# A minibinder against a CBS domain-containing protein from Pseudonocardia

A leucine on an exposed strand marked this site on the target, a CBS domain-containing protein from Pseudonocardia, offering both a backbone for pairing and a side chain for packing. Around it lay arginine-bearing loops and a partly hydrophobic helix.

Target sequence: MTDHEVRLAARPETADDDPLVRTLMTRRLLGIVSGAPIPVALQLMADGVVRHLPVMDGDRCVALVGETDLLKSLVRRALTVADVCRPAPAVRPGDRRSTAAQVMAAAATDAVVVVDGDRLVGIVTATDLVRSLAAR

Starting minibinder of 63 residues: MKYIWKLKSKESGKVIPPAEGDYPNYFVRFKIKYKGGVYPAYTFFPEKEDAEKKAKELKEQLN

A model of the two together, with the target as the first chain:
Amino acid sequence: MTDHEVRLAARPETADDDPLVRTLMTRRLLGIVSGAPIPVALQLMADGVVRHLPVMDGDRCVALVGETDLLKSLVRRALTVADVCRPAPAVRPGDRRSTAAQVMAAAATDAVVVVDGDRLVGIVTATDLVRSLAAR
Amino acid sequence: MKYIWKLKSKESGKVIPPAEGDYPNYFVRFKIKYKGGVYPAYTFFPEKEDAEKKAKELKEQLN
């Protein structure tokens, strides 16, 4: 015998409450080498309309530099991306949005790289997180 | 007055295929000239066609 009452929504809609990183990450990126002068990195950000650059060694991402890092360098007289870049906190495409937010908070950063194995496949910025939340 | 540094490349157009995986990521490597130095830079695309289009655009900027 079955329960006969109308099934109370065994399916409350909880989809997209914590979407996968791969659905919200930015995939079109610009990157720079660590030895590049700060003005070069700033110009690349301006031309590409981006606020973060993965720092590359060959085909590997070894660090991350943000616009804020580069602007602080002007006060500190840093010369190159290497002087101001930070370790690149990483998540995977199959991680959830909440994981990316936790990693951002733990590293005190507003962006994390997305890696598949050892390969850079995207970036998640605080703006990406906000945009994802706003979309519901 | 023009900047003495610009986003230009002398060796634009090299598309680097991704490693095997579920999320392909094609590189286009280019170089930026600045005050006598030359600095590698990269742009990344999930689609090969977009990378090839960008590589062509960067090569045309060398003219």

All structures and outcomes described here were computed rather than measured, and real binding may differ.

In the starting model, the binder's third strand paired with the target, with F44, Y42 and P40 forming backbone hydrogen bonds to target L29, G31 and V33, respectively. Each trial altered the incumbent, the best design up to that point, and was judged against it. Only improvements were carried forward.

## The second strand and the target helix

In the first trial, F27G was predicted to be neutral. The phenylalanine, on the binder's second strand, had rested against target D59. Glycine gave up that contact, and binder F44 lost its packing on target L120, suggesting that neither interaction contributed much in this design.

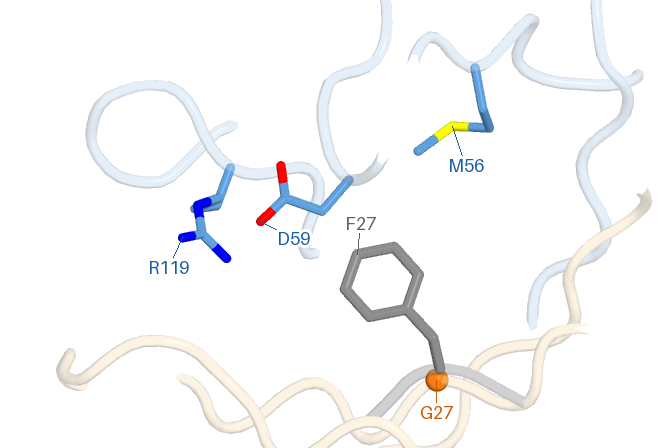
F27G near target M56, D59 and R119, with the old side chain in gray, the new in orange and target residues in blue. Only one of the repeated predictions is pictured each time, with dashes for its possible hydrogen bonds; the text goes by what most predictions agree on, which may be fewer bonds.

A19G/F27H also left predicted binding about the same. Histidine hydrogen-bonded to target D59, while binder position 19 only grazed target R119 as either alanine or glycine. Exposed hydrogen bonds compete with water, which may explain why the new one brought no evident advantage.

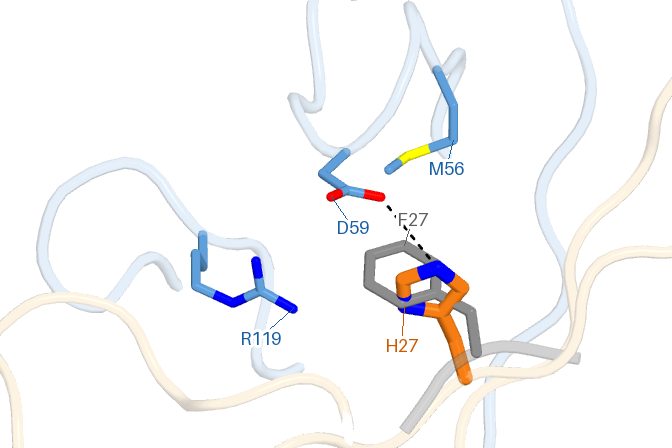
F27H beside target M56, D59 and R119.

F30I was predicted to diminish binding. This second-strand phenylalanine had only brushed target L44, and isoleucine made no lasting target contact. So small a difference did not explain the loss; the ring may instead have supported the binder's own fold.

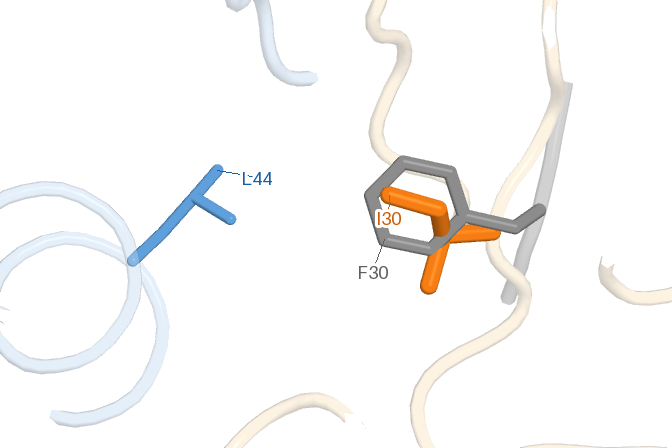
F30I shown with target L44.

The next trial, A19L/Y34W, produced no appreciable predicted change. Tryptophan covered target P37, P39 and V40 at the start of the helix, as tyrosine had, while leucine at binder position 19 found no stable partner. Either aromatic side chain appeared suited to this proline-rich surface.

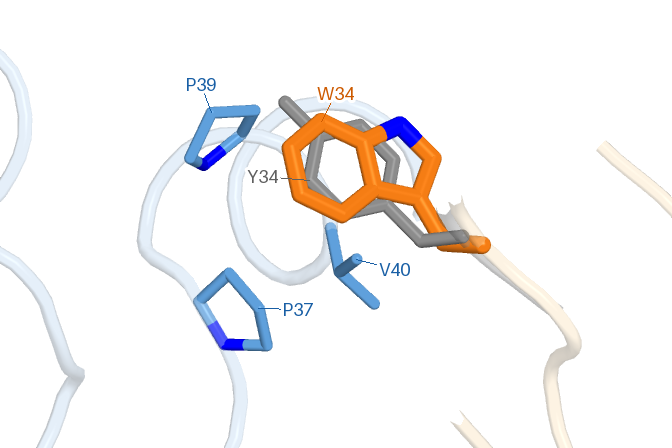
Y34W against target P37, P39 and V40.

Y39V, on the third strand, was predicted to be neutral. Tyrosine had lain across target G35, A36 and P37, whereas valine reached only A36, and the backbone hydrogen bond between binder P40 and target V33 disappeared. New contacts elsewhere, including binder Y3 on target Q43, may have compensated.

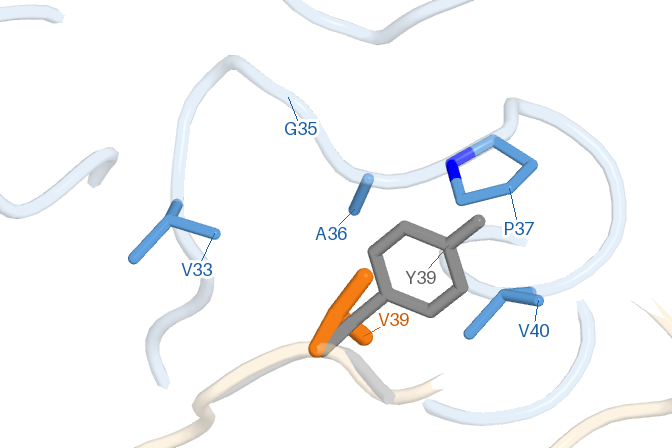
Y39V with target V33, G35, A36, P37 and V40.

P24Q/A41H gave a large predicted loss. Binder P24 had formed a backbone hydrogen bond to target R27, and A41 had sat just within reach of target G31, I32 and L44. The variant could not be placed reliably on the target, so its contacts were unknown. A polar histidine ring may have fitted that nonpolar patch poorly, but the trial did not separate the two changes.

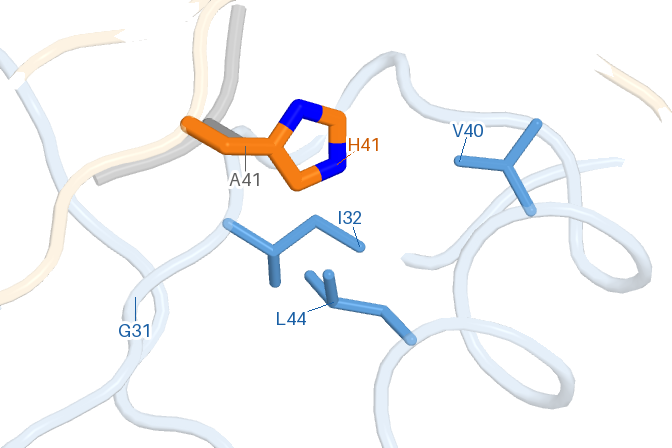
A41H with target G31, I32, V40 and L44.

Y34I was predicted to be deleterious. Isoleucine retained the contact with target V40 but no longer reached P37 or P39. The bond from binder P40 to target V33 also broke, although Y39V had tolerated that. Together with the tryptophan variant, this suggested that position 34 needed a broad aromatic face to cover the target's proline rings.

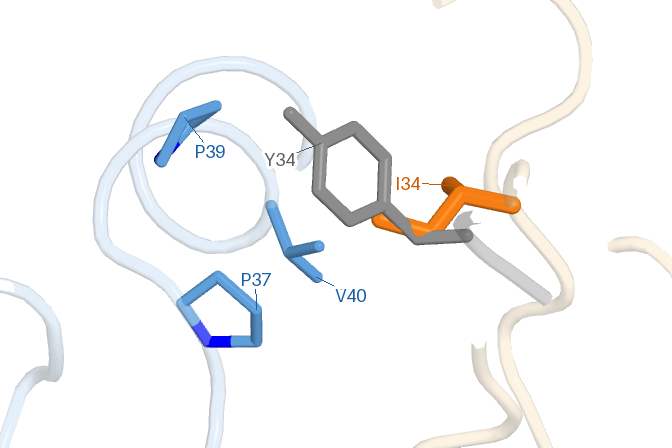
Y34I beside target P37, P39 and V40.

## Charged and nonpolar surfaces flanking the strand pair

With D50L, predicted binding was essentially unchanged. The aspartate, on the binder's helix, had formed a salt bridge with target R28, and leucine put no steady contact in its place. The ion pair was probably worth little, as is common where water can solvate both charges.

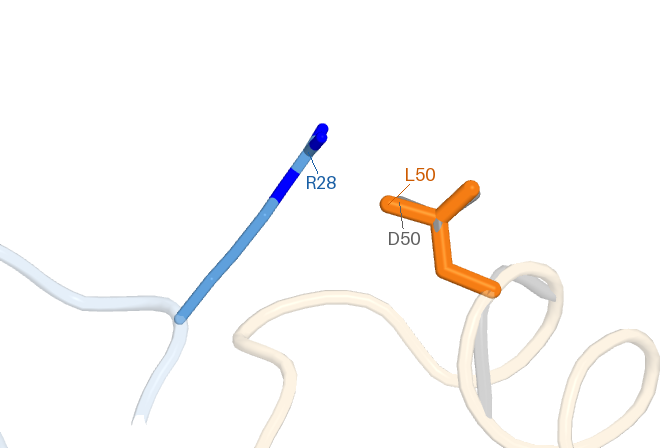
D50L shown with target R28.

A predicted loss followed I32S on the binder's second strand. Isoleucine had packed against target V40, which the short, polar serine scarcely reached. The likely cost was reduced hydrophobic cover over the target helix.

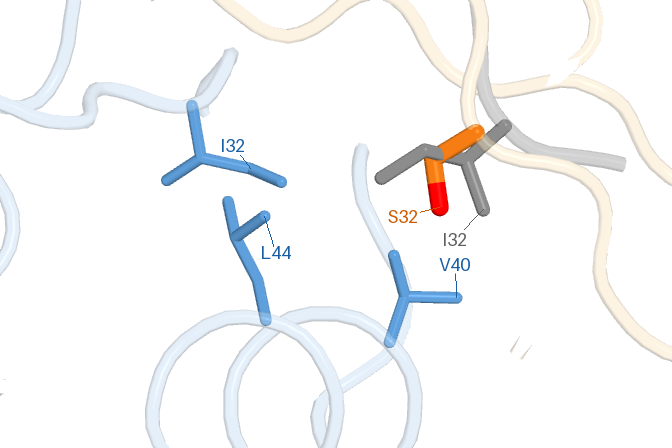
Binder change I32S near target I32, V40 and L44.

N25L was predicted to boost binding, and this variant replaced the starting design as the incumbent. Asparagine had hydrogen-bonded to the backbone of target L120 and touched V121; leucine packed against target R27, L120 and V121. Nearby, binder Y23 exchanged its hydrogen bond to target R22 for a backbone bond to R27. Removing a polar amide from a largely nonpolar surface may have mattered as much as the added packing.

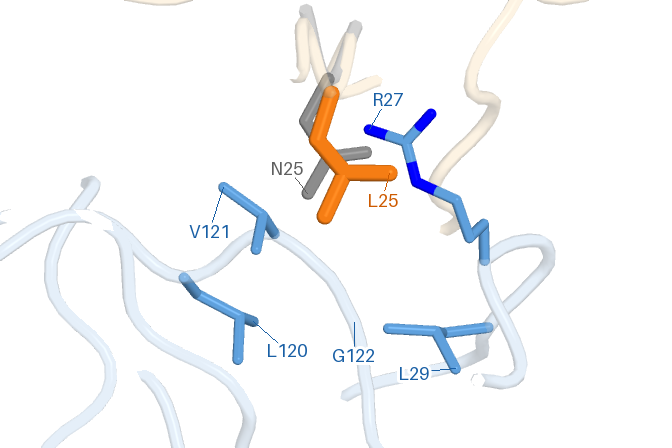
N25L among target R27, L29, L120, V121 and G122.

## The first strand and the ends of the third

P18I, on the first strand, was predicted to be beneficial and was carried forward. Neither residue held a steady target contact. The following stretch adjusted, with binder D22 and Y23 gaining backbone hydrogen bonds to target R119, but Y23 lost other contacts and binder E20 approached the like-charged target D59. These mixed effects gave no clear explanation, although replacing proline may have relieved a constraint on the strand.

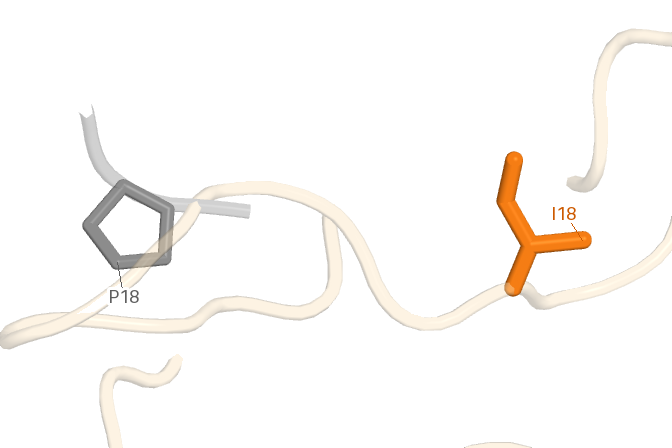
P18I with the old binder laid onto the new pose and no target residue near enough to be drawn.

P40W brought neither a predicted gain nor a loss. Tryptophan preserved both the packing on target V33 and the backbone hydrogen bond to it. Since such different side chains served alike, the position seemed to place few demands on size.

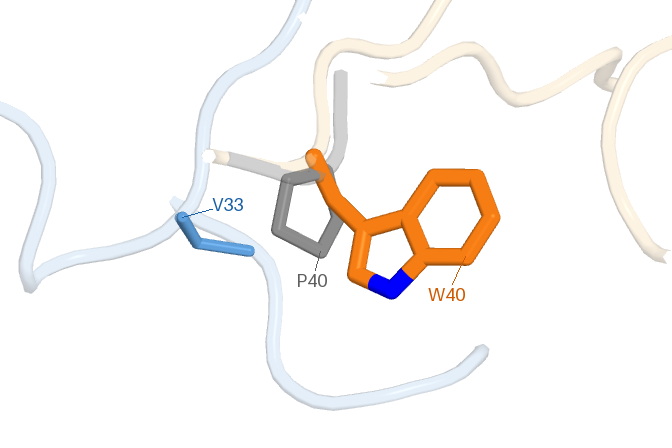
P40W beside target V33.

P46W was predicted to diminish binding sharply. Proline, in the loop after the third strand, had fitted against target R27 and R28. Tryptophan lay on target M25 and R27 instead, and the binder shifted on the target. The bulky indole probably could not be accommodated in the previous orientation, and proline's rigidity may also have been missed.

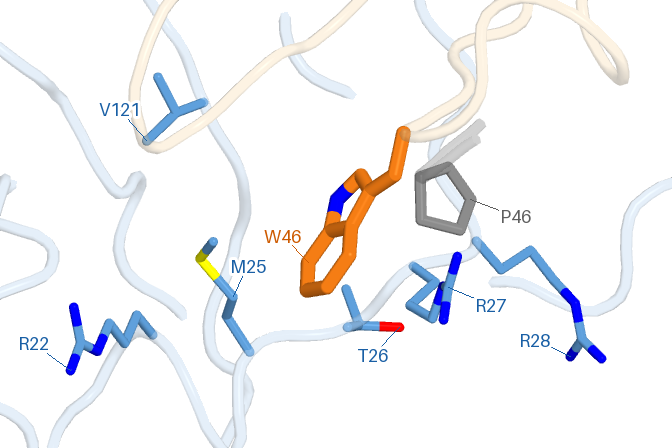
P46W with target R22, M25, T26, R27, R28 and V121.

F27A yielded a predicted gain and joined the incumbent. By this stage the phenylalanine only skimmed target D59, and alanine made no persistent contact. Binder I18 now packed on target D59, however, and binder W5 on target L44 and D47. Removing the ring may have made room for I18. The neutral glycine and histidine variants had been tested with proline at position 18, so the benefit may have depended on that neighbour.

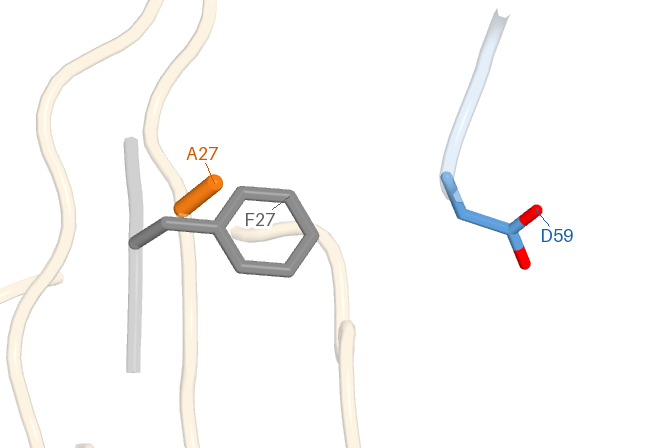
F27A shown with target D59.

## The arginine-bearing surface and the hydrophobic patches

Y23D/A41L was predicted to boost binding, and both changes were kept. Aspartate formed a salt bridge with target R22, where tyrosine had simply packed, and retained contact with P93 and V121, although it lay near the like-charged target D116. On the third strand, leucine packed against target I32, V40 and L44, a patch that alanine had hardly reached. Charge pairing and hydrophobic burial were both plausible contributors, but neither change was tested alone.

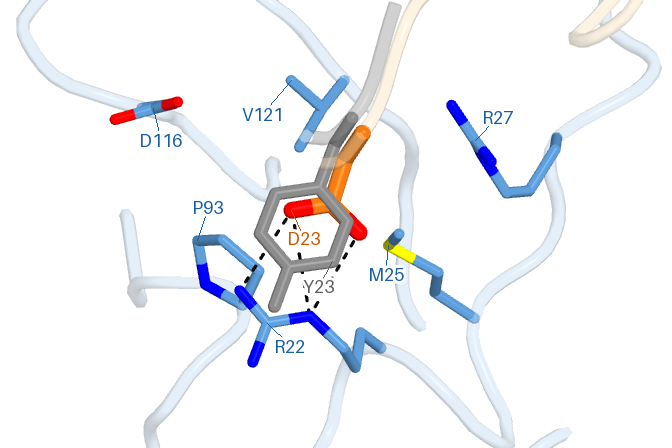
Y23D among target R22, M25, R27, P93, D116 and V121.

L25G was predicted to be neutral. Glycine abandoned the packing on target L120 and V121, and binder I18 moved from target L120 to R119. This tolerance suggested that the earlier gain owed more to removing asparagine than to adding leucine, or that subsequent changes had made the packing dispensable.

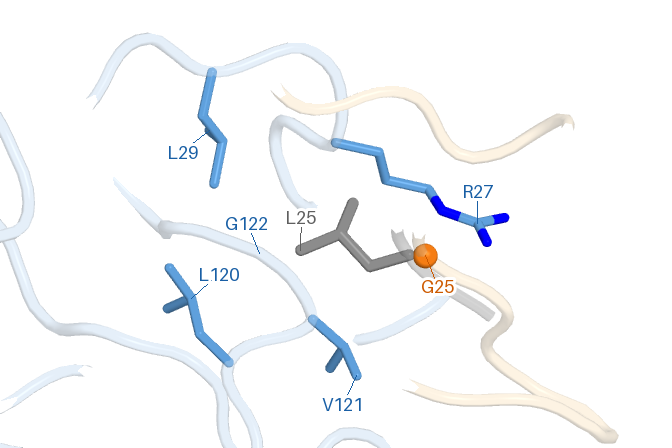
L25G near target R27, L29, L120, V121 and G122.

I18V made little difference to predicted binding. Isoleucine had touched target D59 and L120, and the shorter valine kept only L120. Either branched, strand-favoring residue appeared adequate here.

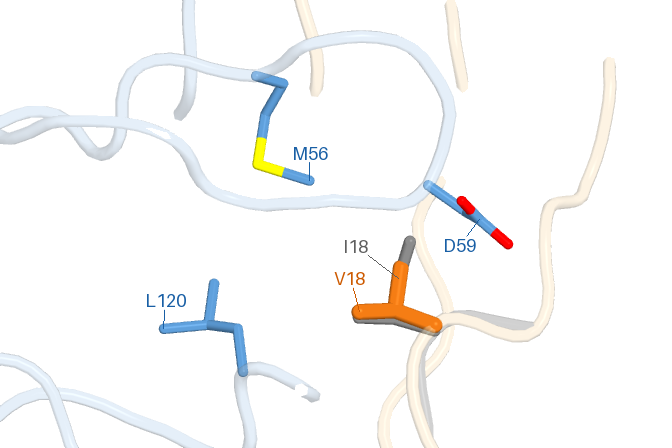
I18V with target M56, D59 and L120.

For P24K, the prediction was again neutral. Lysine only glanced off target R27, and the backbone hydrogen bonds to that arginine from binder positions 23 and 24 were lost. Proline thus seemed dispensable, which pointed toward histidine as the problem in P24Q/A41H, although both the substitution and the background differed.

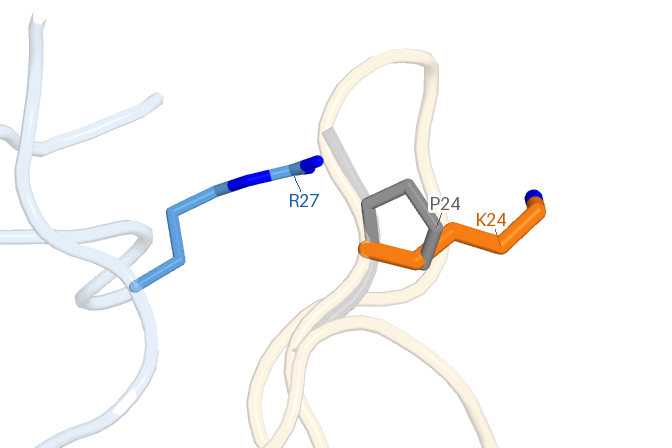
P24K beside target R27.

D50E left predicted binding at about the incumbent's level. The longer glutamate maintained the salt bridge with target R28. As leucine had also been tolerated, neither the charge nor its reach appeared decisive at this position.

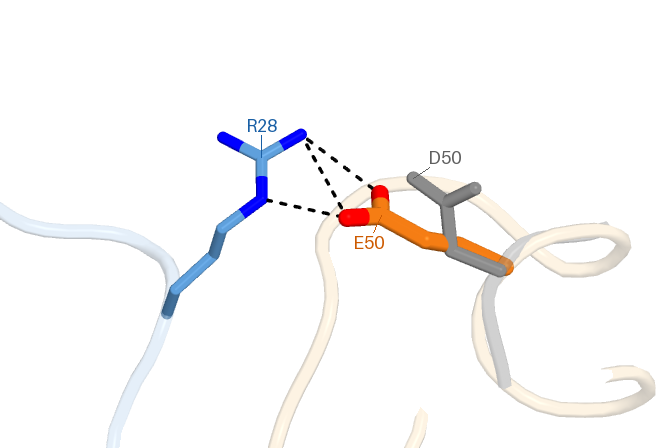
D50E beside target R28.

## The interface as a whole

The best design overall was the incumbent established by Y23D/A41L, carrying P18I/Y23D/N25L/F27A/A41L. It showed a large predicted gain over the start, and its interface was modelled with confidence.

Final sequence: MKYIWKLKSKESGKVIPIAEGDDPLYAVRFKIKYKGGVYPLYTFFPEKEDAEKKAKELKEQLN

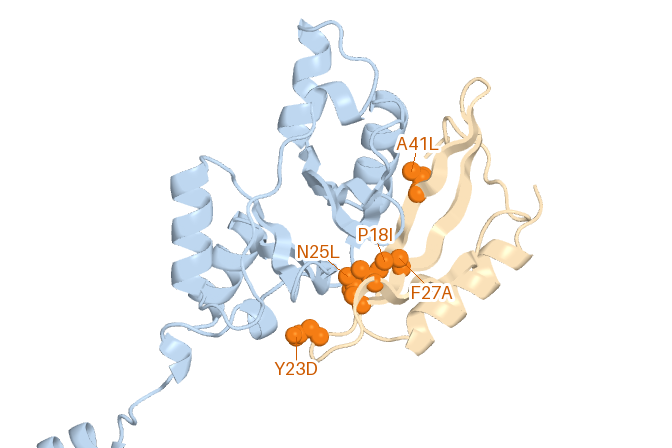
The final complex, with the target in pale blue, the binder in pale orange and side chains that differ from the start as orange spheres.

The predictions favored a binder built around strand pairing with target L29 and G31, where binder F44 and Y42, neither of which was varied, also covered target M56. Along the target helix they favored nonpolar cover: an aromatic residue at binder position 34 over target P37 and P39, and isoleucine over serine at position 32 against target V40. Leucine at binder position 41, facing target I32, V40 and L44, was favored jointly with aspartate at position 23, facing target R22.

Around this core, the preferred binder had a branched hydrophobic residue at position 18, alanine at 27 alongside it, leucine or glycine at 25, phenylalanine at 30 and a compact proline at 46. Positions 39, 40 and 50 tolerated the replacements tried, and position 24 accepted lysine. The predictions argued against losing the aromatic rings at 30 and 34, placing a small polar residue at 32, crowding position 46 with tryptophan and, less certainly, directing a histidine from position 41 into the target's hydrophobic patch.